Student: What is the starting design, and how does it sit on its target?

The target is glutathione peroxidase from Agaricomycetes, possibly one domain of it: MAVKDFVNDTIAQNQVTIFSKSWCPYCKRAKGLFASDYSDVKVKVIELDERDDGDAIQAALLELTGQRTVPNVFINKKHVGGSDAVYALHAKDGVAPLLA

The starting nanobody is: QVQLVESGGGMVQPGGSLRLSCAASGFTFSDYLMSWVRRAPGKGPEWVSVIAIPADLPSYADSVEGRFTISRDNAKNTLYLQMNSLKPEDTALYYCARFDKKFDDEGPAYWGQGTQVTVSS

The two are predicted to dock like this:
């Protein structure tokens, strides 16, 4: 299975998907938002730094979305963006409608 | 010349505290993500904490979260690690490290000589 297929399948199979690096403060902040304010939502986290194919996944994400950086957040297949994008969306009550 | 000089290590009993400092020079300190990395005897490097820019957003390894606090003073070009409730497994050589500005760099470009922390009863 190509890395692009894995990425697309993961996004399609999960209500929230966060592509992350385990050491990254911005990733921790994004995960924290869902854990605190959307605690009833299951979040699929893919830690790129803990996988041999992490660089290939980042390249596929860049091709798919235009964003190489982590966190790279998806809600119900929609690309939301990074930590600042998720928090901005949250501040205007835009996360809950995407979860529906 | 990028220089990172760690200090503040020492020997402490379990439950004790230490504060590590890292004096940075040779670059615009506030422009860079900074980190603490440790190397326990016979083990490879383990990231401990990262502090991001611009808001000094911290991240901690699960093993130290709630016990360690990373901070920086940009006016003094100094990075800190406050270590509380120390455990024997925290015994390691602790390095101050500077990452590339780019978020996806897999390793520090620069780091210091390290400061030894030994936690032993």
């Amino acid at each position: 299975m190509a890395v692009k297929d894995f990425v697309n399948d993961t996004i399609a199979q999960n209500q929230v998907t966060i592509f992350s690096k385990s050491w990254c403060p911005y990733c921790k902040r994004a995960k924290g938002l869902f854990a605190s304010d959307y605690s009833d939502v299951k979040v699929k986290v893919i830690e790129l730094d803990e996988r041999d194919d992490g660089d290939a996944i980042q390249a596929a994400l860049l091709e798919l979305t235009g964003q190489r950086t982590v966190p790279n957040v998806f809600i119900n297949k929609k690309h939301v963006g990074g930590s600042d994008a998720v928090y901005a969306l949250h501040a205007k009550d835009g996360v809950a409608p995407l979860l529906a | 010349q990028v220089q990172l000089v760690e200090s503040g290590g020492g020997m402490v009993q379990p439950g004790g505290s230490l504060r590590l400092s890292c004096a940075a020079s040779g670059f615009t300190f506030s422009d860079y993500l900074m980190s603490w990395v440790r190397r326990a005897p016979g083990k490879g490097p383990e990231w401990v904490s990262v502090i991001a820019i611009p808001a000094d957003l911290p991240s901690y390894a699960d093993s130290v979260e709630g016990r360690f606090t990373i901070s920086r003073d940009n006016a003094k070009n100094t990075l800190y690690l406050q270590m509380n409730s120390l455990k024997p497994e925290d015994t390691a050589l602790y390095y101050c490290a500077r990452f590339d500005k780019k978020f996806d760099d897999e390793g520090p470009a620069y780091w210091g000589q390290g400061t030894q922390v030994t936690v032993s009863s």

Tutor: Every structure and binding outcome here is predicted rather than measured. Numbering runs sequentially along each chain, not by an antibody scheme.

The nanobody sits around target W23, P25 and Y26. Its framework W47, CDR2 V50, and CDR3 F99 and F103 surround W23, a loop residue. Binder V50, A52, L57 and S59 cover P25 in the adjoining helix, and binder E65 forms a salt bridge with target K28. Each step makes a substitution in the template, meaning the best design so far.

Student: What does A52->I do in CDR2?

Tutor: It is predicted to weaken binding. Alanine rests against target P25 and Y26, whereas the isoleucine variant cannot be placed with confidence. A larger, branched side chain may not fit there.

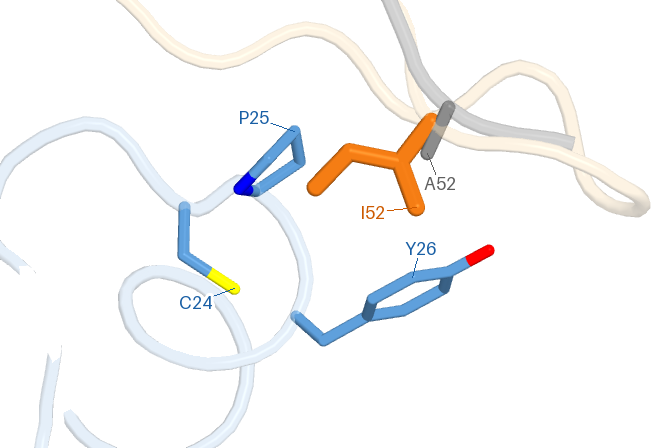
A52->I near target C24, P25 and Y26, with the old side chain gray, the new one orange and target residues blue. These views use one predicted model apiece and draw its polar contacts as dashes; the text goes by what most predictions agree on, which may be fewer bonds.

Student: And L57->E, in the same loop?

Tutor: It scores below the template. Leucine lies against target P25 and R29. Glutamate could in principle pair with that arginine, but no reliable arrangement emerges, suggesting that nonpolar packing matters more here.

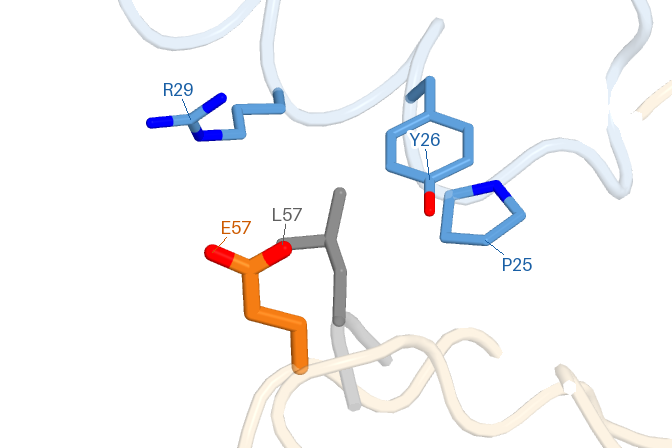
L57->E near target P25, Y26 and R29.

Student: How does A52->E fare?

Tutor: It comes out behind, with the binding mode uncertain. Alanine's place against target P25 and Y26 probably offers little room and no partner for a charge.

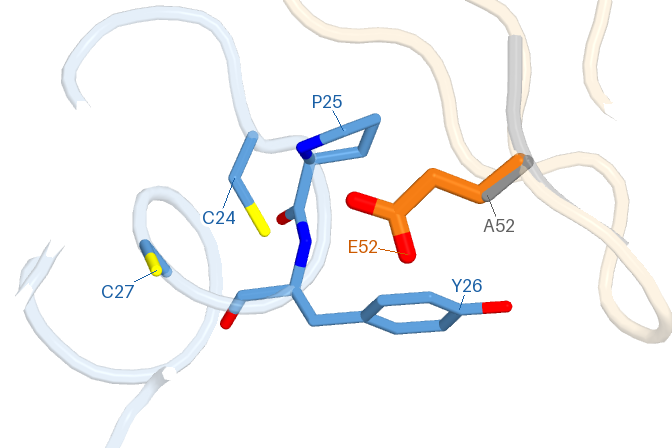
A52->E beside target C24, P25, Y26 and C27.

Student: What about S59->G, also in CDR2?

Tutor: It is predicted to be deleterious. Serine hydrogen-bonds to the backbone of target W23 and leans on P25. Glycine has no side chain for either job, and the complex is no longer confidently modelled.

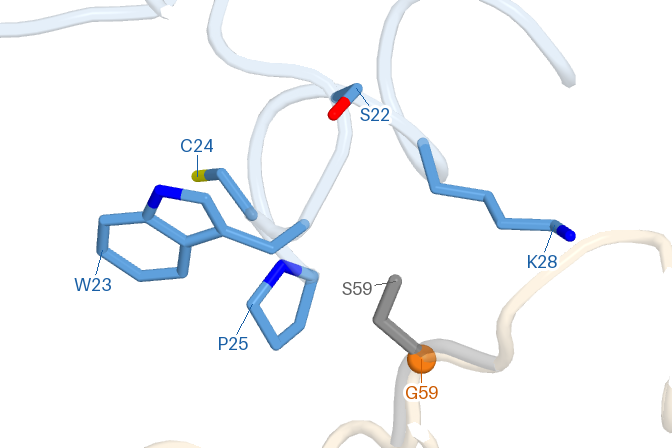
S59->G near target W23, P25 and K28.

Student: In CDR3, what follows from D104->L?

Tutor: It is predicted to be neutral, so the template stays. Aspartate only grazes target R68, and leucine only grazes target W23 and Y26. Meanwhile, binder F103 loses its packing against W23.

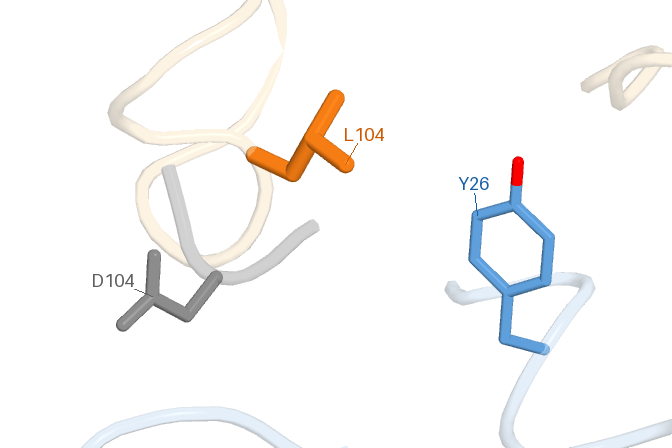
D104->L beside target Y26.

Student: And next door, F103->M?

Tutor: It scores level with the template. Phenylalanine contacts target W23, C24, Y26 and V70, while methionine keeps only Y26. The contacts do not explain why that loss is tolerated.

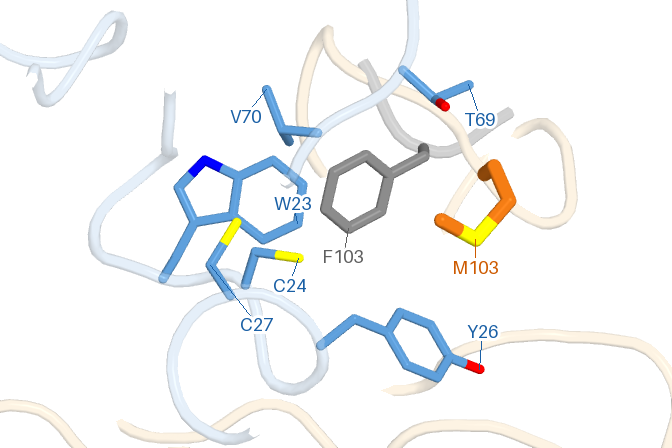
F103->M among target W23, C24, Y26 and V70.

Student: What does E106->D do, further along CDR3?

Tutor: It comes out about even and is not kept. Glutamate has no consistent partner here. The shorter aspartate forms a salt bridge with target K21 but also approaches the negative target D55, so attraction and repulsion may cancel.

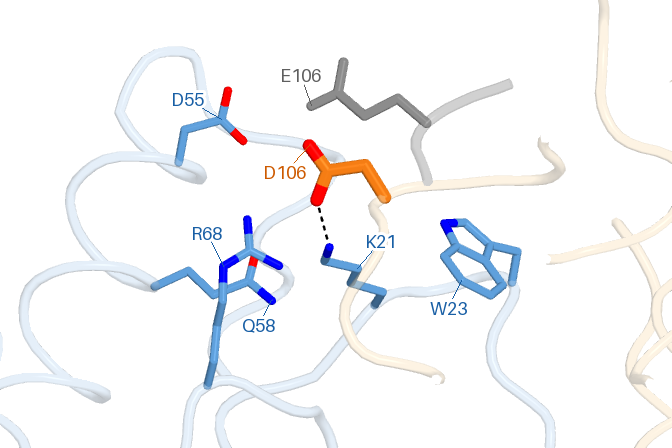
E106->D near target K21, D55 and R68.

Student: Back in CDR2, how does V50->Y fare?

Tutor: It is predicted to weaken binding. Valine nestles against target W23 and P25 at the centre of the interface. The tyrosine variant finds no dependable placement, plausibly because its ring crowds that space.

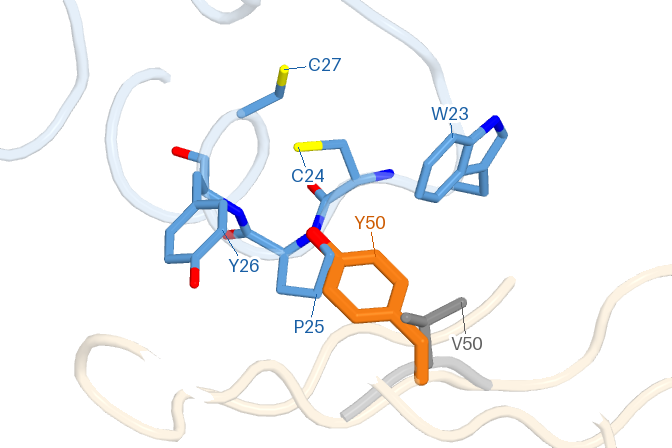
V50->Y near target W23, P25 and Y26.

Student: And S59->L?

Tutor: It scores below the template, with no clear binding mode. Leucine cannot reproduce serine's hydrogen bond to the target W23 backbone. Since both removing and enlarging the side chain do badly, the small hydroxyl group seems to matter.

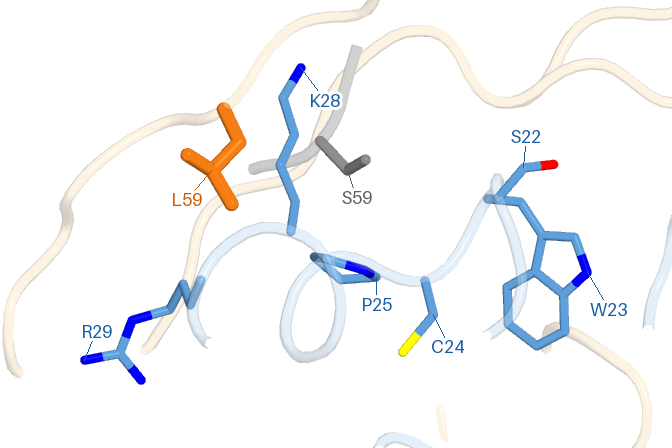
S59->L near target W23, P25 and K28.

Student: What happens with the neighbouring P58->T?

Tutor: It comes out ahead and becomes the template. Proline brushes target P25, and threonine brushes P25 and K28, a difference too small to explain the gain. Replacing proline frees the backbone, which might let CDR2 settle more comfortably.

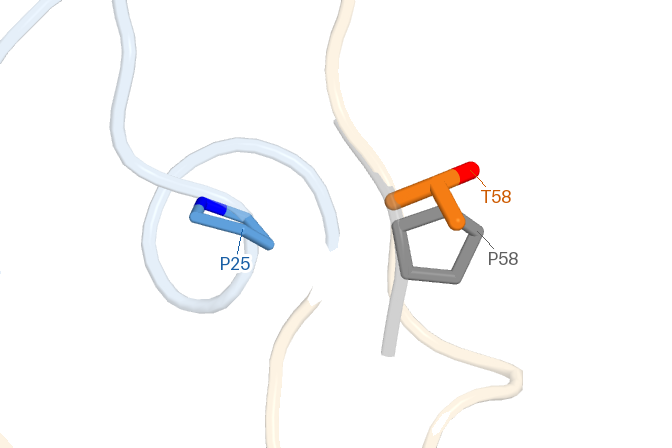
P58->T beside target P25.

Student: How does S59->G fare on this template?

Tutor: It comes out far behind. Serine's hydrogen bond to target W23 and its packing on P25 again give way to an uncertain complex. Binder T58 does not make the serine dispensable.

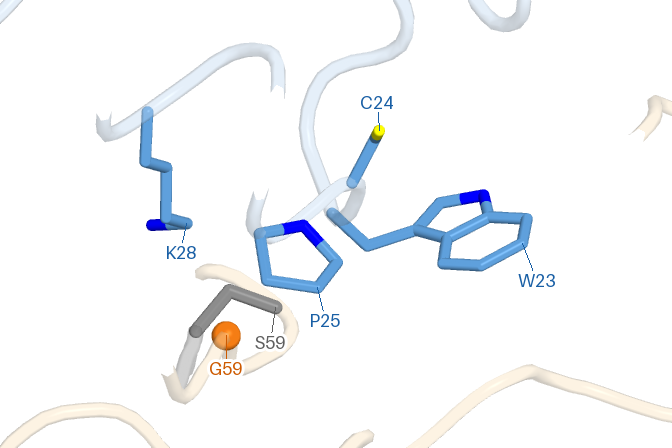
S59->G beside target W23, C24, P25 and K28.

Student: What does D104->Y do?

Tutor: It is predicted to strengthen binding and is carried forward. Where aspartate skims target R68, tyrosine packs against target Y26. Leucine gives no gain on the earlier template, so an aromatic ring may suit this spot better than hydrophobicity alone.

Other contacts shift too. Binder T58 gains a backbone hydrogen bond with target K28, binder D105 trades its salt bridge with target K21 for packing on target T69, and binder F103 stops packing on Y26. The benefit may reflect this whole rearrangement.

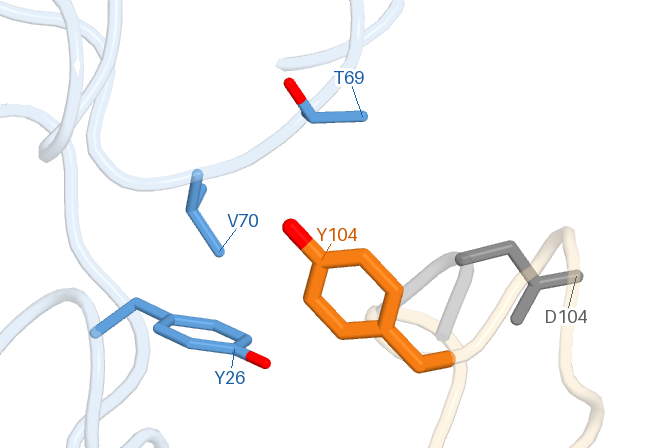
D104->Y near target Y26, T69 and V70.

Student: And L57->F?

Tutor: It is predicted to be neutral, so leucine stays. In this template leucine lies against target Y26 and R29, and phenylalanine does the same. Either nonpolar side chain appears adequate.

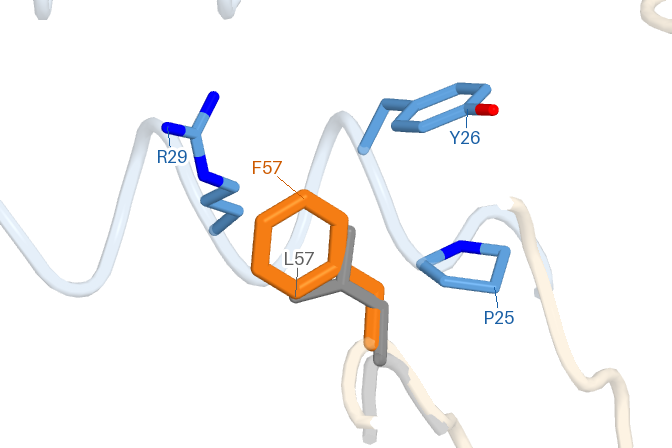
L57->F near target P25, Y26 and R29.

Student: What about D105->Y in CDR3?

Tutor: This step scores above the template and replaces it. Aspartate hydrogen-bonds to target Q58, forms a salt bridge with R68 and rests on T69. Tyrosine gives up those polar links and packs against both R68 and T69, keeping a backbone hydrogen bond with target K21. Binder E106 also loses its salt bridge with R68.

Exposed salt bridges often contribute little because water competes for the charges, so a broad ring against the arginine may be worth more.

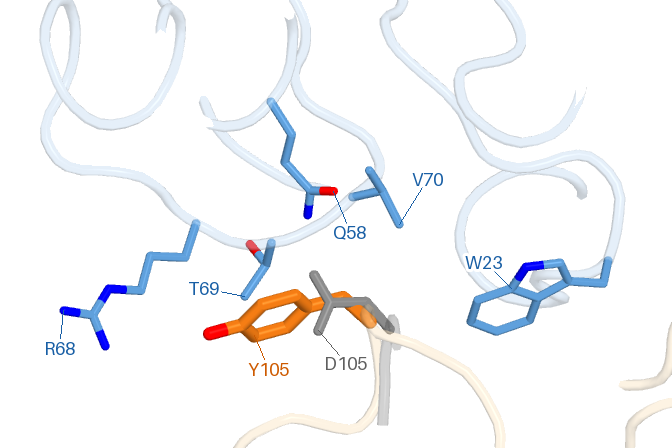
D105->Y near target Q58, R68 and T69.

Student: How does E106->S fare?

Tutor: It is predicted to be deleterious. Glutamate sits near the like-charged target D55, while serine makes only glancing contact with target K21. Removing a repulsion ought to help, so the contacts do not account for this. An acid may offer longer-range attraction to target K21 and R68, which would also fit aspartate being tolerated.

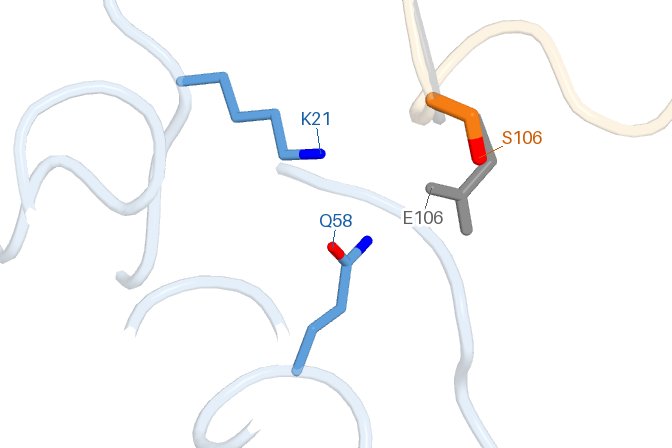
E106->S near target K21 and Q58.

Student: And Y105->T?

Tutor: It comes out behind. Threonine keeps the backbone bond with target K21 and the packing on T69, and adds a hydrogen bond to target Q58 and contact with V70. However, it loses the packing on target R68, which apparently outweighs those additions.

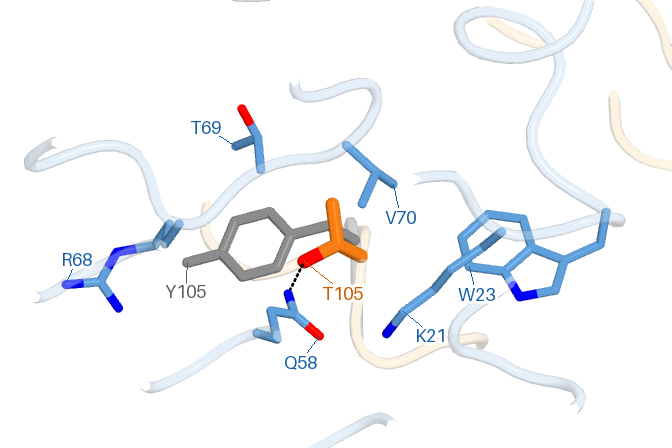
Y105->T among target K21, Q58, R68, T69 and V70.

Student: What does V50->P do?

Tutor: It is predicted to weaken binding greatly. Valine's fit against target W23 and P25 gives way to a complex with no trustworthy arrangement. Proline restricts the backbone and lacks an amide hydrogen, so it may distort the base of CDR2.

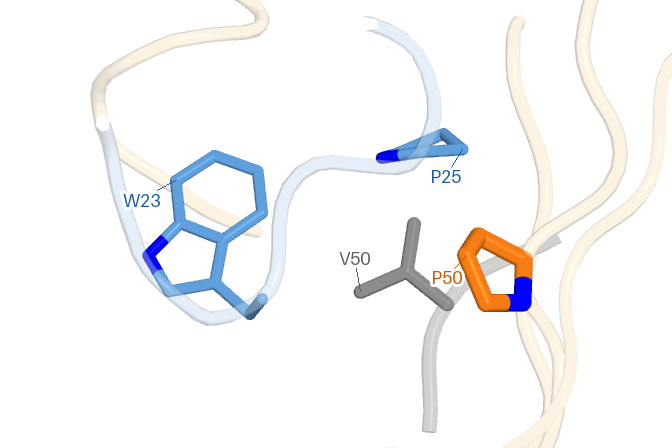
V50->P beside target W23 and P25.

Student: What about Y105->F?

Tutor: It scores about the same, and tyrosine stays. Phenylalanine preserves the backbone bond with target K21 and the packing on R68 and T69. That points to the ring, rather than the hydroxyl, as the useful part.

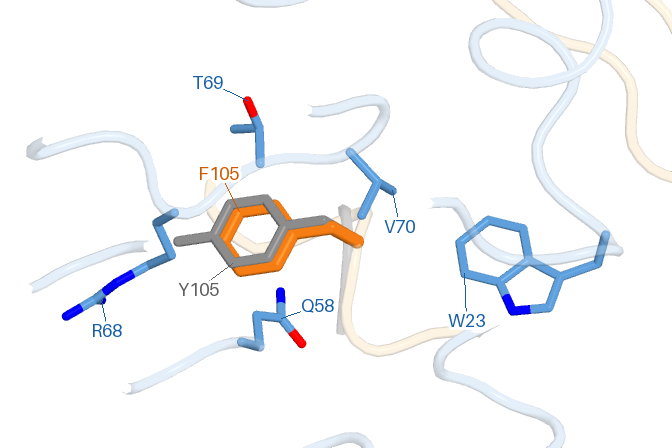
Y105->F near target Q58, R68 and T69.

Student: And L57->F on the current template?

Tutor: It again comes out even and is not adopted. Both side chains rest on target Y26 and R29. Binder Y104 loses a hydrogen bond to the backbone of target V70, with no evident net cost.

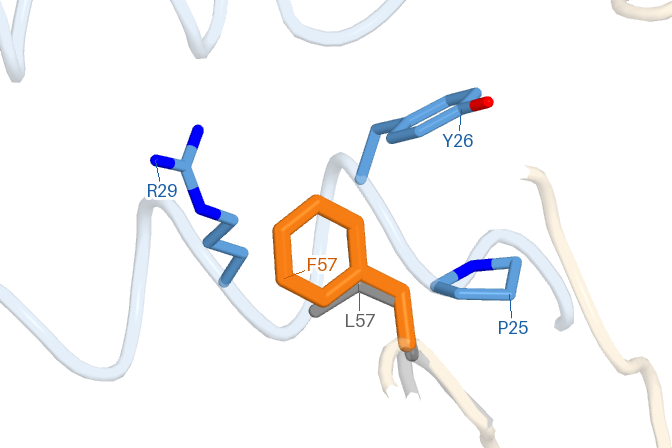
L57->F beside target P25, Y26 and R29.

Student: Which design is best overall?

Tutor: The one carrying P58->T + D104->Y + D105->Y. It scores far above the start, and its interface is predicted with moderate confidence.

Its sequence is: QVQLVESGGGMVQPGGSLRLSCAASGFTFSDYLMSWVRRAPGKGPEWVSVIAIPADLTSYADSVEGRFTISRDNAKNTLYLQMNSLKPEDTALYYCARFDKKFYYEGPAYWGQGTQVTVSS

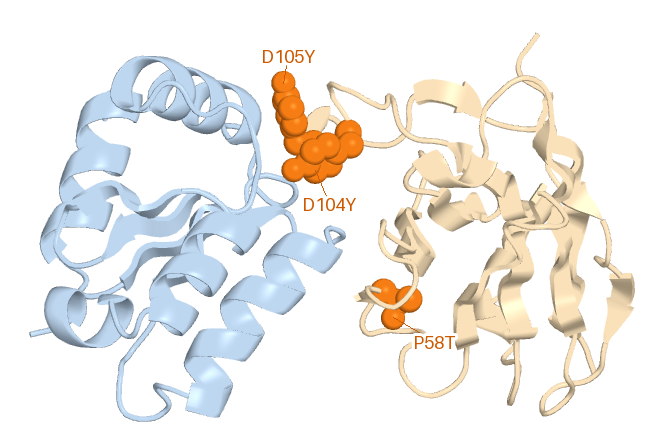
The final complex, with the target pale blue, the binder pale orange and the side chains of P58->T + D104->Y + D105->Y as orange spheres.

Student: What does this target want from a binder?

Tutor: The predictions favor a close fit around target W23, P25 and Y26. Binder W47 and F99 pack on W23, while L33 and the I53 backbone meet Y26, though none of these is varied. In CDR2, the preference is for compact valine at 50, small alanine at 52, nonpolar leucine or phenylalanine at 57, threonine over proline at 58, and serine at 59 to bond with the target backbone.

In CDR3, they favor aromatic rings: tyrosine at 104 against target Y26 and T69, reaching the V70 backbone, and tyrosine or phenylalanine at 105 against target R68 and T69. Binder position 103 tolerates methionine in the starting design, and 106 is best left acidic.

They argue against tyrosine or proline at binder position 50, bulk at 52, glutamate at 52 or 57, replacing the serine at 59, and giving up the ring at 105 for extra polar contacts.